Design review: a three-helix minibinder against a MerR-type domain protein

The target is an HTH merR-type domain-containing protein from Methyloceanibacter; proteins of the MerR family are typically DNA-binding transcription regulators.

Target sequence: MLIGKLAAETGIHIETIRYYERVGLLASPPRTRGRHRVYDEHHSQRLTFIRRSRELGFSLDDIRTLLDLSDRKQDCAARKVTLRHLDDVRGKIASLKRLEKALENMTEACTPGDQKSCPIFDALSGRG
Starting design, 87 residues: SEVEELERAEREFLRIMNDLFDLLEEKAERTGSDGSALRRLVVVSFQGAERIDQRIQAAKLGLPDDPREEVERILRRARELARELRQ

In silico complex, binder last:
Amino acid sequence: MLIGKLAAETGIHIETIRYYERVGLLASPPRTRGRHRVYDEHHSQRLTFIRRSRELGFSLDDIRTLLDLSDRKQDCAARKVTLRHLDDVRGKIASLKRLEKALENMTEACTPGDQKSCPIFDALSGRG
Amino acid sequence: SEVEELERAEREFLRIMNDLFDLLEEKAERTGSDGSALRRLVVVSFQGAERIDQRIQAAKLGLPDDPREEVERILRRARELARELRQ
């Protein structure tokens, strides 16, 4: 298939596919008699892997590592990369929970119907 | 949205990088160079792509960051390099 069909099938823009080829994330395809690059199902599967991995929040460096491990059939090592990413995601969730708690504490410091000043505005304005 | 802006910037960065690869490949063919500049571009462009992707992921999670300024710096440097190589 030509690059236009590959882009349509995978949902990946042509410039991104060409870049992945040049940096070695995607193998360079042979050319046809018309000098066009011809991609096959292996190219499509690799691009889909990259797209799905990015959708899960894997870094480009992790994706390169996962592709290398997949090429070498190192499933146990790929599991370790995924578990590290899961731990990373859990850390970000914990950070968001701390932010949530801080905002709750600020709103709880304001008593509805009380005409005294609300400390939220003092804290945010820097007049406190 | 901020994610959409960052994704557009990523595509522009990659388009510029692809143009630079075209220029260096053409120059290497004309001059018979050993391709060391092309290999260096692979490393530098991947570092830039990784930084932009990190900003996209942070924006998707709503983490505090100023990704627009960092991405604009990366794009500015890429445009400057493109101008230099066309001379």
């Amino acid at each position: 298939m030509l690059i236009g069909k590959l882009a349509a099938e995978t949902g990946i823009h042509i410039e991104t596919i060409r870049y992945y080829e040049r940096v070695g994330l995607l193998a360079s395809p042979p050319r046809t008699r018309g000098r066009h690059r011809v991609y096959d199902e292996h190219h499509s599967q690799r691009l889909t892997f990259i797209r799905r991995s990015r959708e899960l929040g894997f870094s480009l460096d992790d994706i390169r590592t996962l592709l290398d491990l997949s090429d070498r059939k190192q499933d146990c090592a790929a599991r370790k990369v995924t578990l590290r990413h899961l731990d990373d995601v859990r850390g970000k969730i914990a950070s968001l929970k701390r932010l949530e708690k801080a905002l709750e504490n600020m709103t709880e410091a304001c008593t509805p119907g009380d005409q005294k000043s609300c400390p939220i505005f003092d804290a945010l304005s820097g007049r406190g | 949205s901020e994610v959409e802006e960052l994704e557009r910037a990523e595509r522009e960065f990659l388009r510029i990088m692809n143009d630079l690869f075209d220029l260096l490949e053409e120059k290497a063919e004309r001059t018979g160079s050993d391709g060391s500049a092309l290999r260096r571009l692979v490393v530098v462009s991947f570092q830039g792509a990784e930084r932009i992707d990190q900003r996209i992921q942070a924006a998707k999670l709503g983490l505090p960051d100023d990704p627009r300024e960092e991405v604009e710096r990366i794009l500015r440097r890429a445009r400057e390099l493109a101008r230099e190589l066309r001379q």

Everything below, structures and outcomes alike, was computed and not measured. In the starting model, binder helix 1 ran along the target helix holding E15, T16, R18, Y19 and R22. Its N18 used its side chain to hydrogen-bond the backbone of E15 and Y19, F21 lay against Y19 and R22, and three acids formed salt bridges: E10 with R54, D22 with R18 and R22, E25 with R22. Helix 2 crossed Y19 and reached V23, L60, D61 and R64, mainly through S45, F46, A49, E50 and D53. L61 and L63, where helix 2 gives way to a loop, sat by the target's K92. Each trial below changed the running best, which at first was this design.

Trial 1 combined E25L/E50L/L63F. It ranked far worse, so the running best stood. The binder's E25 had paired with R22, E50's side chain had hydrogen-bonded the backbone of L60 and D61, and L63 had touched K92 and L96. The model could not place the variant with confidence, so its new contacts are unknown. Leucine cannot replace either acid's polar bonds, which may have contributed.

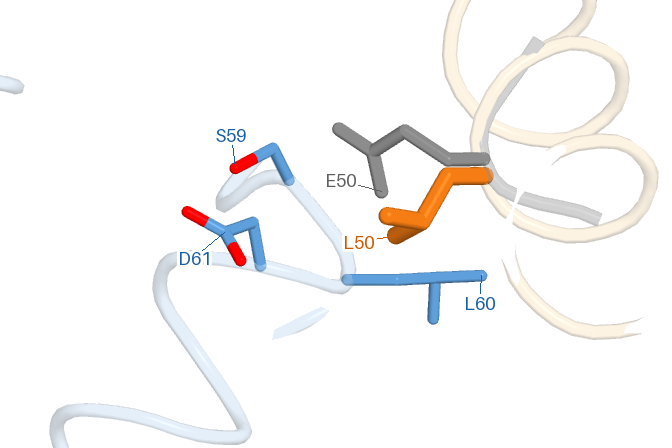
Binder mutation E50L, with the old side chain in gray, the new one in orange and target residues S59, L60 and D61 in blue, the variant being laid onto the earlier pose. Dashes in these pictures mark polar contacts in a single prediction; the text counts only contacts that most of the models share.

Trial 2 combined R11K/E25D/F46Q. By the score it was inferior to the running best and was not kept. D25 still paired with R22, but K11 lost R11's contact with H13 and E15. At position 46, glutamine kept the backbone hydrogen bond to Y19 and gained one to R64, while the phenylalanine's packing against V23, L60 and D61 disappeared. Losing that apolar surface is a likely factor, though the three mutations were not separated.

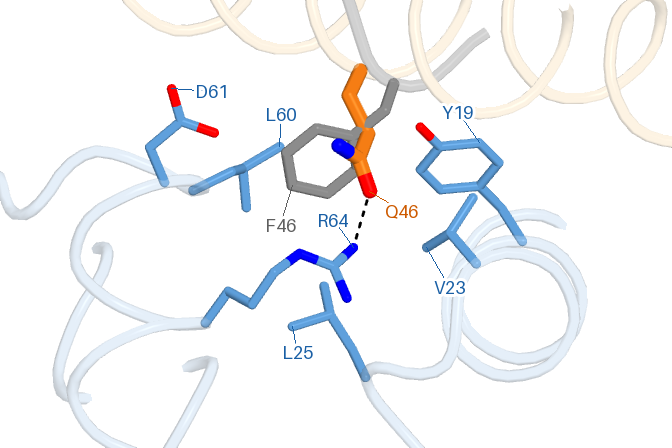
Binder mutation F46Q beside target residues Y19, V23, L25, L60, D61 and R64.

Trial 3 combined F46Y/A49N. This pair also ranked worse, leaving the running best unchanged. Y46 still lay against V23, L60, D61 and R64 and added a hydrogen bond to R64, but its backbone bond to Y19 was gone. A49 had rested on Y19; N49 leaned on L60 instead. The polar groups added at both positions may suit this largely apolar patch poorly, but neither mutation can be singled out.

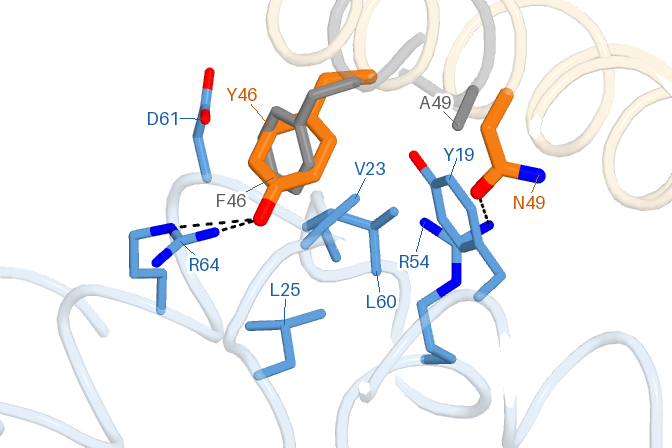
Binder mutations F46Y and A49N near target residues Y19, V23, L25, R54, L60, D61 and R64.

Trial 4 combined E25T/E50L/L61Y. The result was far worse, and nothing was carried forward. E25 had paired with R22, E50 had bonded to the backbone of L60 and D61, and L61 had packed against K92. No trustworthy placement came out of the model, so the contacts cannot assign blame. Threonine carries no charge to offer R22, which is one possible cost.

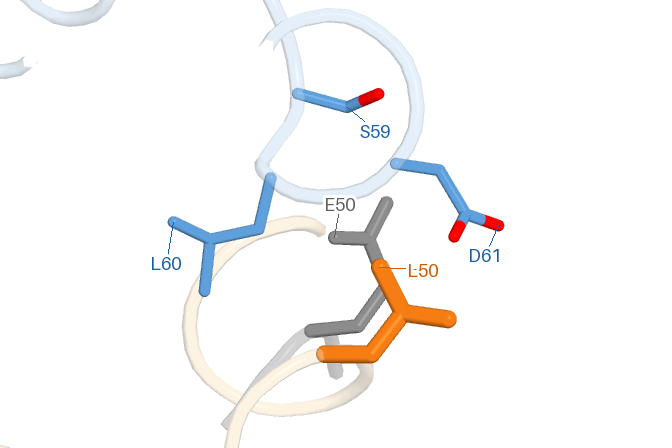
Binder mutation E50L, from the set E25T/E50L/L61Y, with target residues S59, L60 and D61.

Trial 5 combined E50L/Q57F. Again the variant ranked far worse, and the running best held. Q57 had made only slight contact with R54 and G57 of the target, whereas E50 had held the backbone of L60 and D61. The pose was again too uncertain to read. Loss of E50's hydrogen bonds is a plausible cause, but the bulkier F57 could equally be involved.

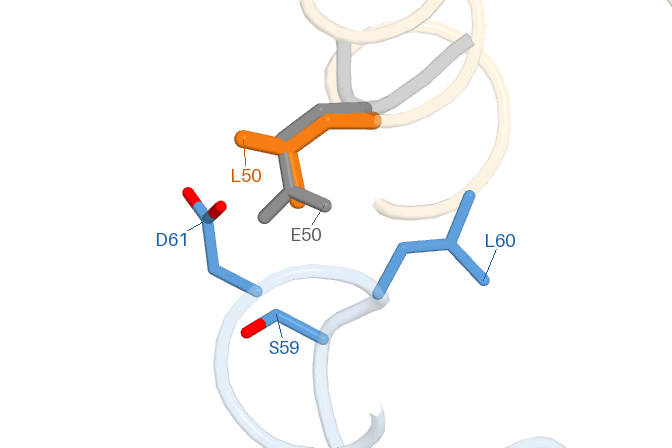
Binder mutation E50L, from the pair E50L/Q57F, with target residues S59, L60 and D61.

Trial 6 combined E10G/D19Q. The score placed it below the running best, so it was dropped. E10 had formed a salt bridge with R54, and glycine has no side chain with which to keep it. Position 19 touched nothing on the target before or after. The lost charge pair is therefore the likelier cause, although contacts at A49, D53 and L61 weakened too.

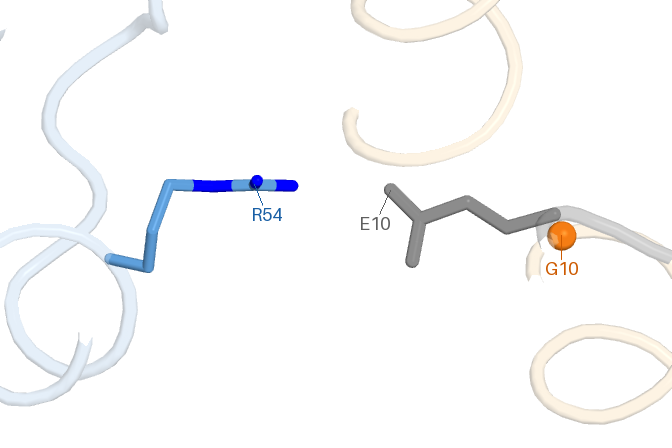
Binder mutation E10G beside target residue R54.

Trial 7 combined V42K/L61F. It ranked better and became the running best, with both mutations carried forward. The new side chains do not obviously explain this: K42 gave up V42's packing on V23 and only grazed R22, while F61 left K92 for a light touch on E55. The whole pose shifted, however. E50 now also packed on S59, Q57's side chain hydrogen-bonded the backbone of R54, and P67 reached K92. The gain may come from that resettling, and the two mutations were not tested apart.

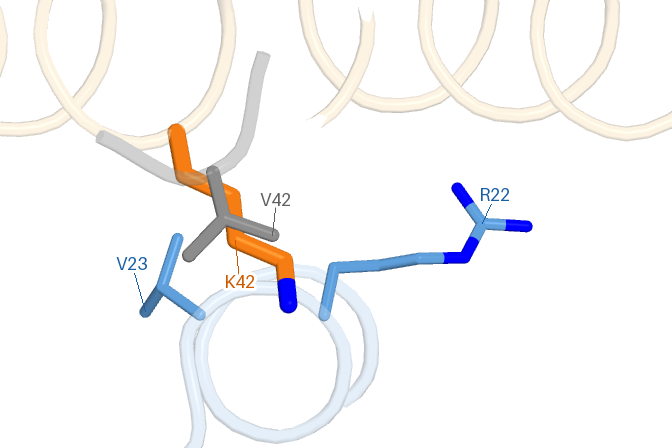
Binder mutation V42K near target residues R22 and V23.

Trial 8 combined E50L/Q57N/L81R. It came out level with the running best, which was retained. L50 lost the glutamate's hydrogen bond to the backbone of L60 but packed on L60 and D61. N57 kept only loose contact around R54, G57 and F58, and position 81 faced no target residue. Apolar contact from L50 may have offset the lost polar one. The same substitution had appeared only in far worse sets on the starting design, so its effect seems to depend on its surroundings.

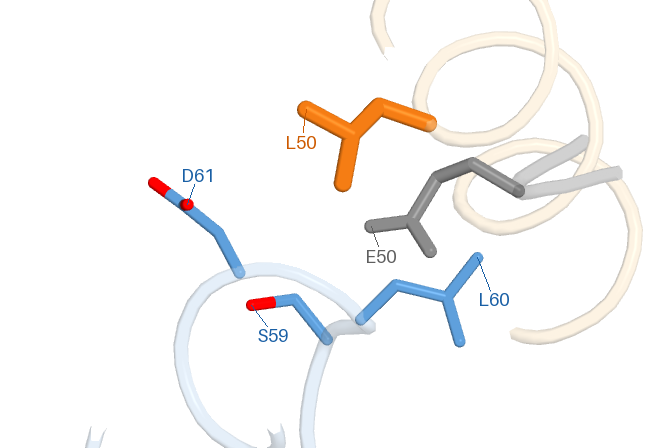
Binder mutation E50L, from the set E50L/Q57N/L81R, with target residues S59, L60 and D61.

Trial 9 combined F21N/E50W. This variant was far inferior by the score and was discarded. F21 had lain against Y19 and R22, and E50 had packed on S59 and L60 while bonding to the backbone of L60. The model gave no dependable pose. Asparagine is smaller and lacks an aromatic ring, so lost packing at position 21 is a reasonable suspicion, with E50W an equally open one.

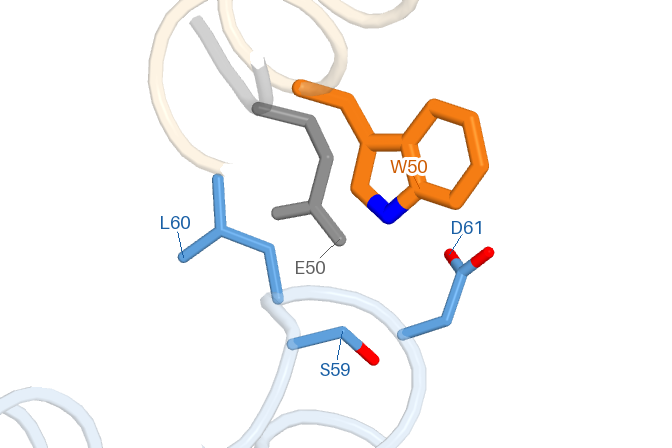
Binder mutation E50W near target residues S59, L60 and D61.

Trial 10 combined D53A/Q57N. It ranked better than the running best and replaced it, so A53 and N57 were carried forward. D53 gave up its salt bridge with R54, yet A53 still packed on L60. N57 exchanged Q57's bond to the backbone of R54 for one to the backbone of G57, which it also packed against. Small alanine probably suits the apolar contact with L60, but the pair does not show which mutation mattered.

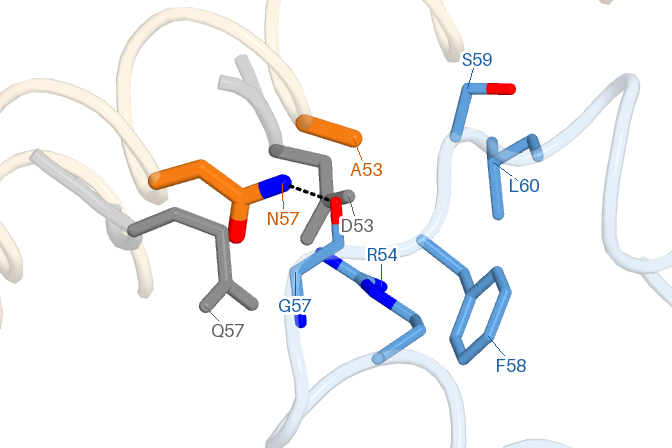
Binder mutations D53A and Q57N near target residues R54, G57, F58, S59 and L60.

Trial 11 combined L14H/D19S/L63Y. The set was superior by the score and became the running best, with all three mutations retained. H14 kept L14's packing on T16 and Y19 and added a hydrogen bond to T16. Y63 stayed against K92, and S19, like D19, touched nothing. The new polar contact with T16 offers a plausible reason, though L63Y may have helped.

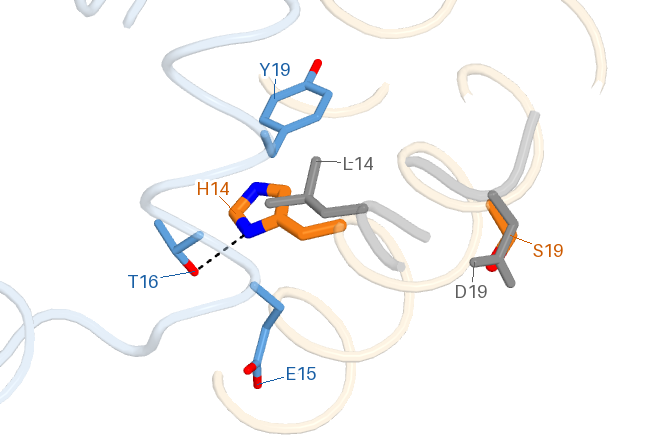
Binder mutations L14H and D19S near target residues E15, T16 and Y19.

Trial 12 combined F46D/L81M/R86T. It ranked worse, and the running best was kept. F46 had packed on V23, L25, L60, D61 and R64, with its backbone bonded to Y19; D46 barely met Y19, V23 and R64. Position 81 made no contact, and position 86 only brushed the target's far end. A short, charged side chain is a poor substitute for an aromatic ring on this apolar surface, which probably explains much of the drop.

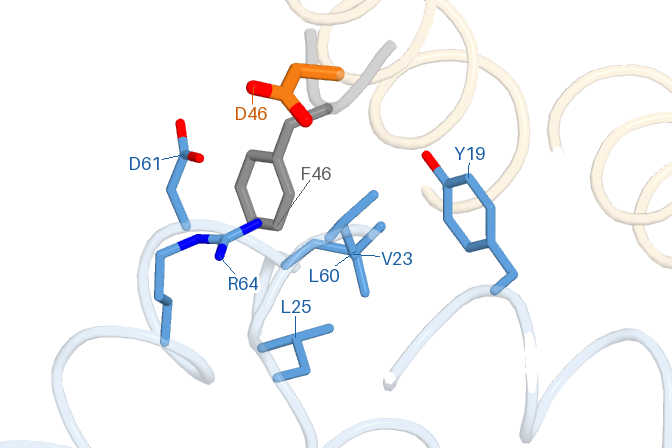
Binder mutation F46D near target residues Y19, V23, L25, L60, D61 and R64.

Trial 13 combined N18Y/F21E. The outcome was far worse, so neither mutation was kept. Y18 packed on R18 and R22 but lost N18's side-chain bonds to the backbone of E15 and Y19. E21 gained a salt bridge with R22 yet gave up the contact with Y19 and V23. One extra charge pair apparently did not repay those losses; which mutation cost more is unknown.

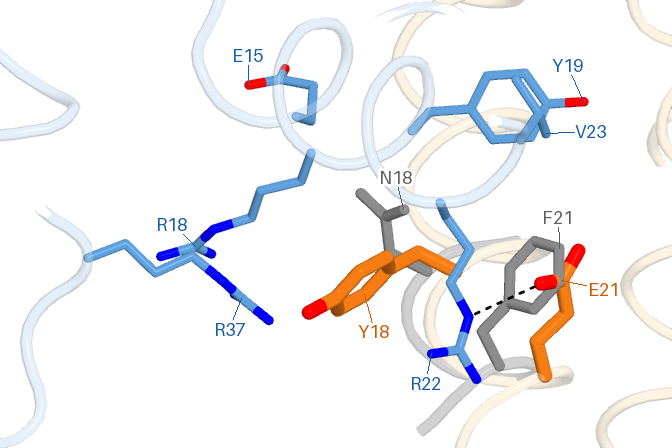
Binder mutations N18Y and F21E near target residues E15, R18, Y19, R22 and V23.

Trial 14 combined A28R/D65G. It finished about even with the running best, which stayed in place. Neither position touched the target before or after. Some helix 3 contacts did vanish in the new model, from I74 to L99, A78 to L124 and L85 to F121. Since the score hardly moved, those outlying contacts may count for little.

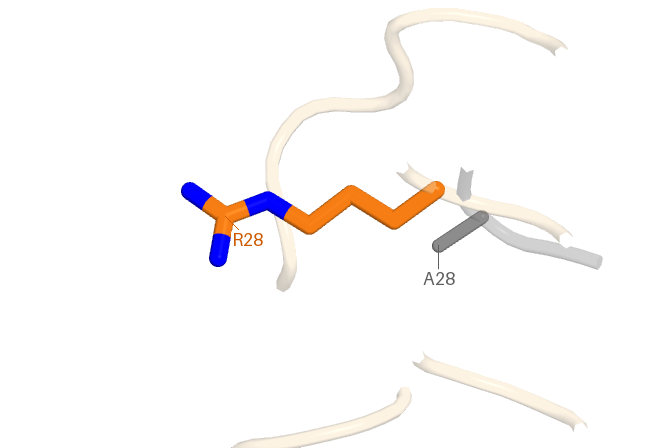
Binder mutation A28R, which has no target residue close enough to be drawn.

Trial 15 combined F13N/E50K/A53P. It ranked far worse and was set aside. F13 had only skimmed Y19, E50 had packed on S59 and L60 and bonded to the backbone of L60 and D61, and A53 had packed on L60. The variant had no reliable pose. Proline tends to disrupt a helix, and position 53 lies within helix 2, so A53P is a likely contributor but not a proven one.

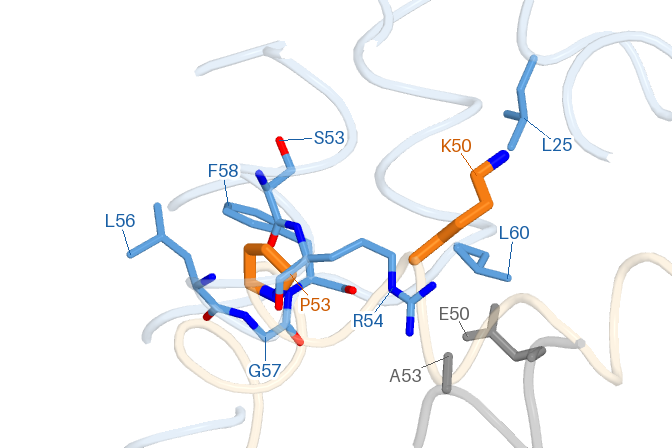
Binder mutations E50K and A53P, laid onto the earlier pose, near target residues R54, L56, G57, F58 and L60.

Trial 16 combined F21N/E50Y. By the score it was far inferior, and the running best remained. This time the pose could be read. N21 touched only R22, having lost Y19 and V23, and Y50 packed on S59 and D61 without E50's hydrogen bonds. Backbone bonds from N18 to R22 and from F46 to Y19 also disappeared. Loss of the aromatic packing at 21 is a sensible explanation, though E50Y cannot be cleared.

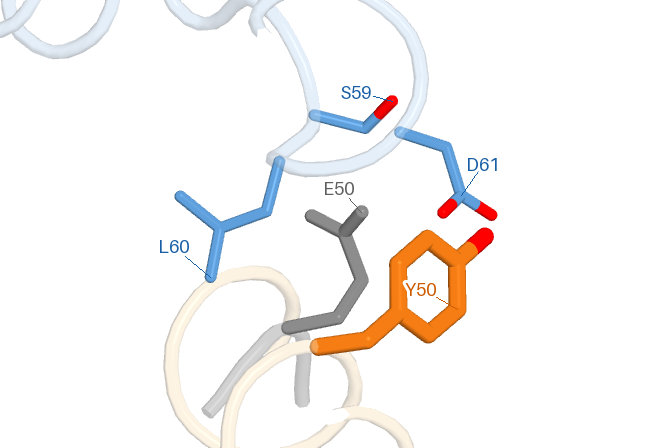
Binder mutation E50Y near target residues S59, L60 and D61.

Trial 17 combined Y63E/E69A. It matched the running best closely and was not carried forward. Y63 had packed on K92, while E63 hardly reached it; position 69 faced no target residue in either model. The salt bridge from R11 to E15 was also lost. With so little change in score, the contact at 63 appears dispensable.

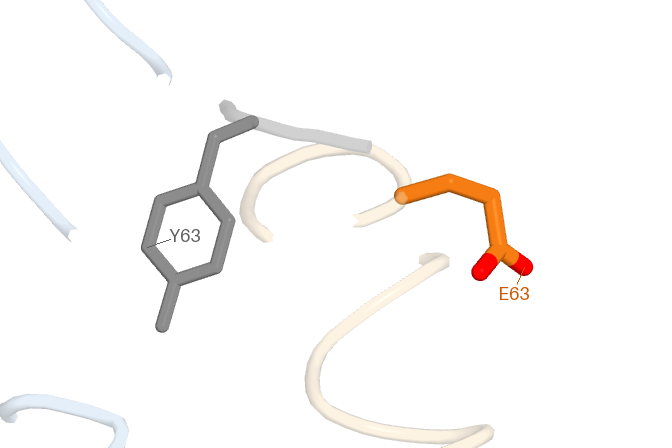
Binder mutation Y63E, with the old binder laid onto the new pose and no target residue close enough to be drawn.

The overall best was therefore the trial 11 design, which carries L14H, D19S, V42K, D53A, Q57N, L61F and L63Y and ranked far better than the start.

Final design: SEVEELERAEREFHRIMNSLFDLLEEKAERTGSDGSALRRLKVVSFQGAERIAQRINAAKFGYPDDPREEVERILRRARELARELRQ

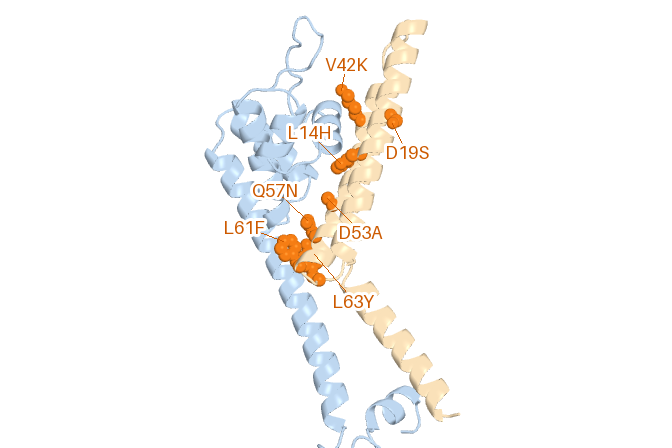
The whole final complex, with the target in pale blue, the binder in pale orange and the side chains that differ from the start as orange spheres.

For this target, the predictions favor a binder built around Y19 and its neighbors. At position 46 they favor phenylalanine, which packs across V23, L25, L60, D61 and R64 while its backbone bonds to Y19; glutamine, tyrosine and aspartate each lost part of that arrangement, and every set containing them ranked worse. Position 21 also appears to want its aromatic ring, since sets with asparagine or glutamate there fell far behind, always alongside another mutation. Keeping N18 is prudent for its bonds to the backbone of E15 and Y19, although N18Y was tried only with F21E.

Around the target's arginines, acids look useful: E10 for R54, and D22 and E25 for R22. The case is clearest for E10. E25 was changed only in mixed sets, and D22 was never tested. Not every salt bridge proved necessary, since D53 gave way to alanine in a better-ranked pair. Small A53 beside L60, N57 at the G57 backbone and H14 at T16 all belong to favored sets, and proline at 53 is best avoided. E50 is the safer choice by S59, L60 and D61: tryptophan, tyrosine and lysine appeared only in far worse sets, while leucine was tolerated once, after the pose had shifted. Position 63 seems free to vary, as tyrosine and glutamate scored alike. The predictions therefore favor protecting the center of helices 1 and 2 first, and testing single mutations where paired ones left the cause unsettled.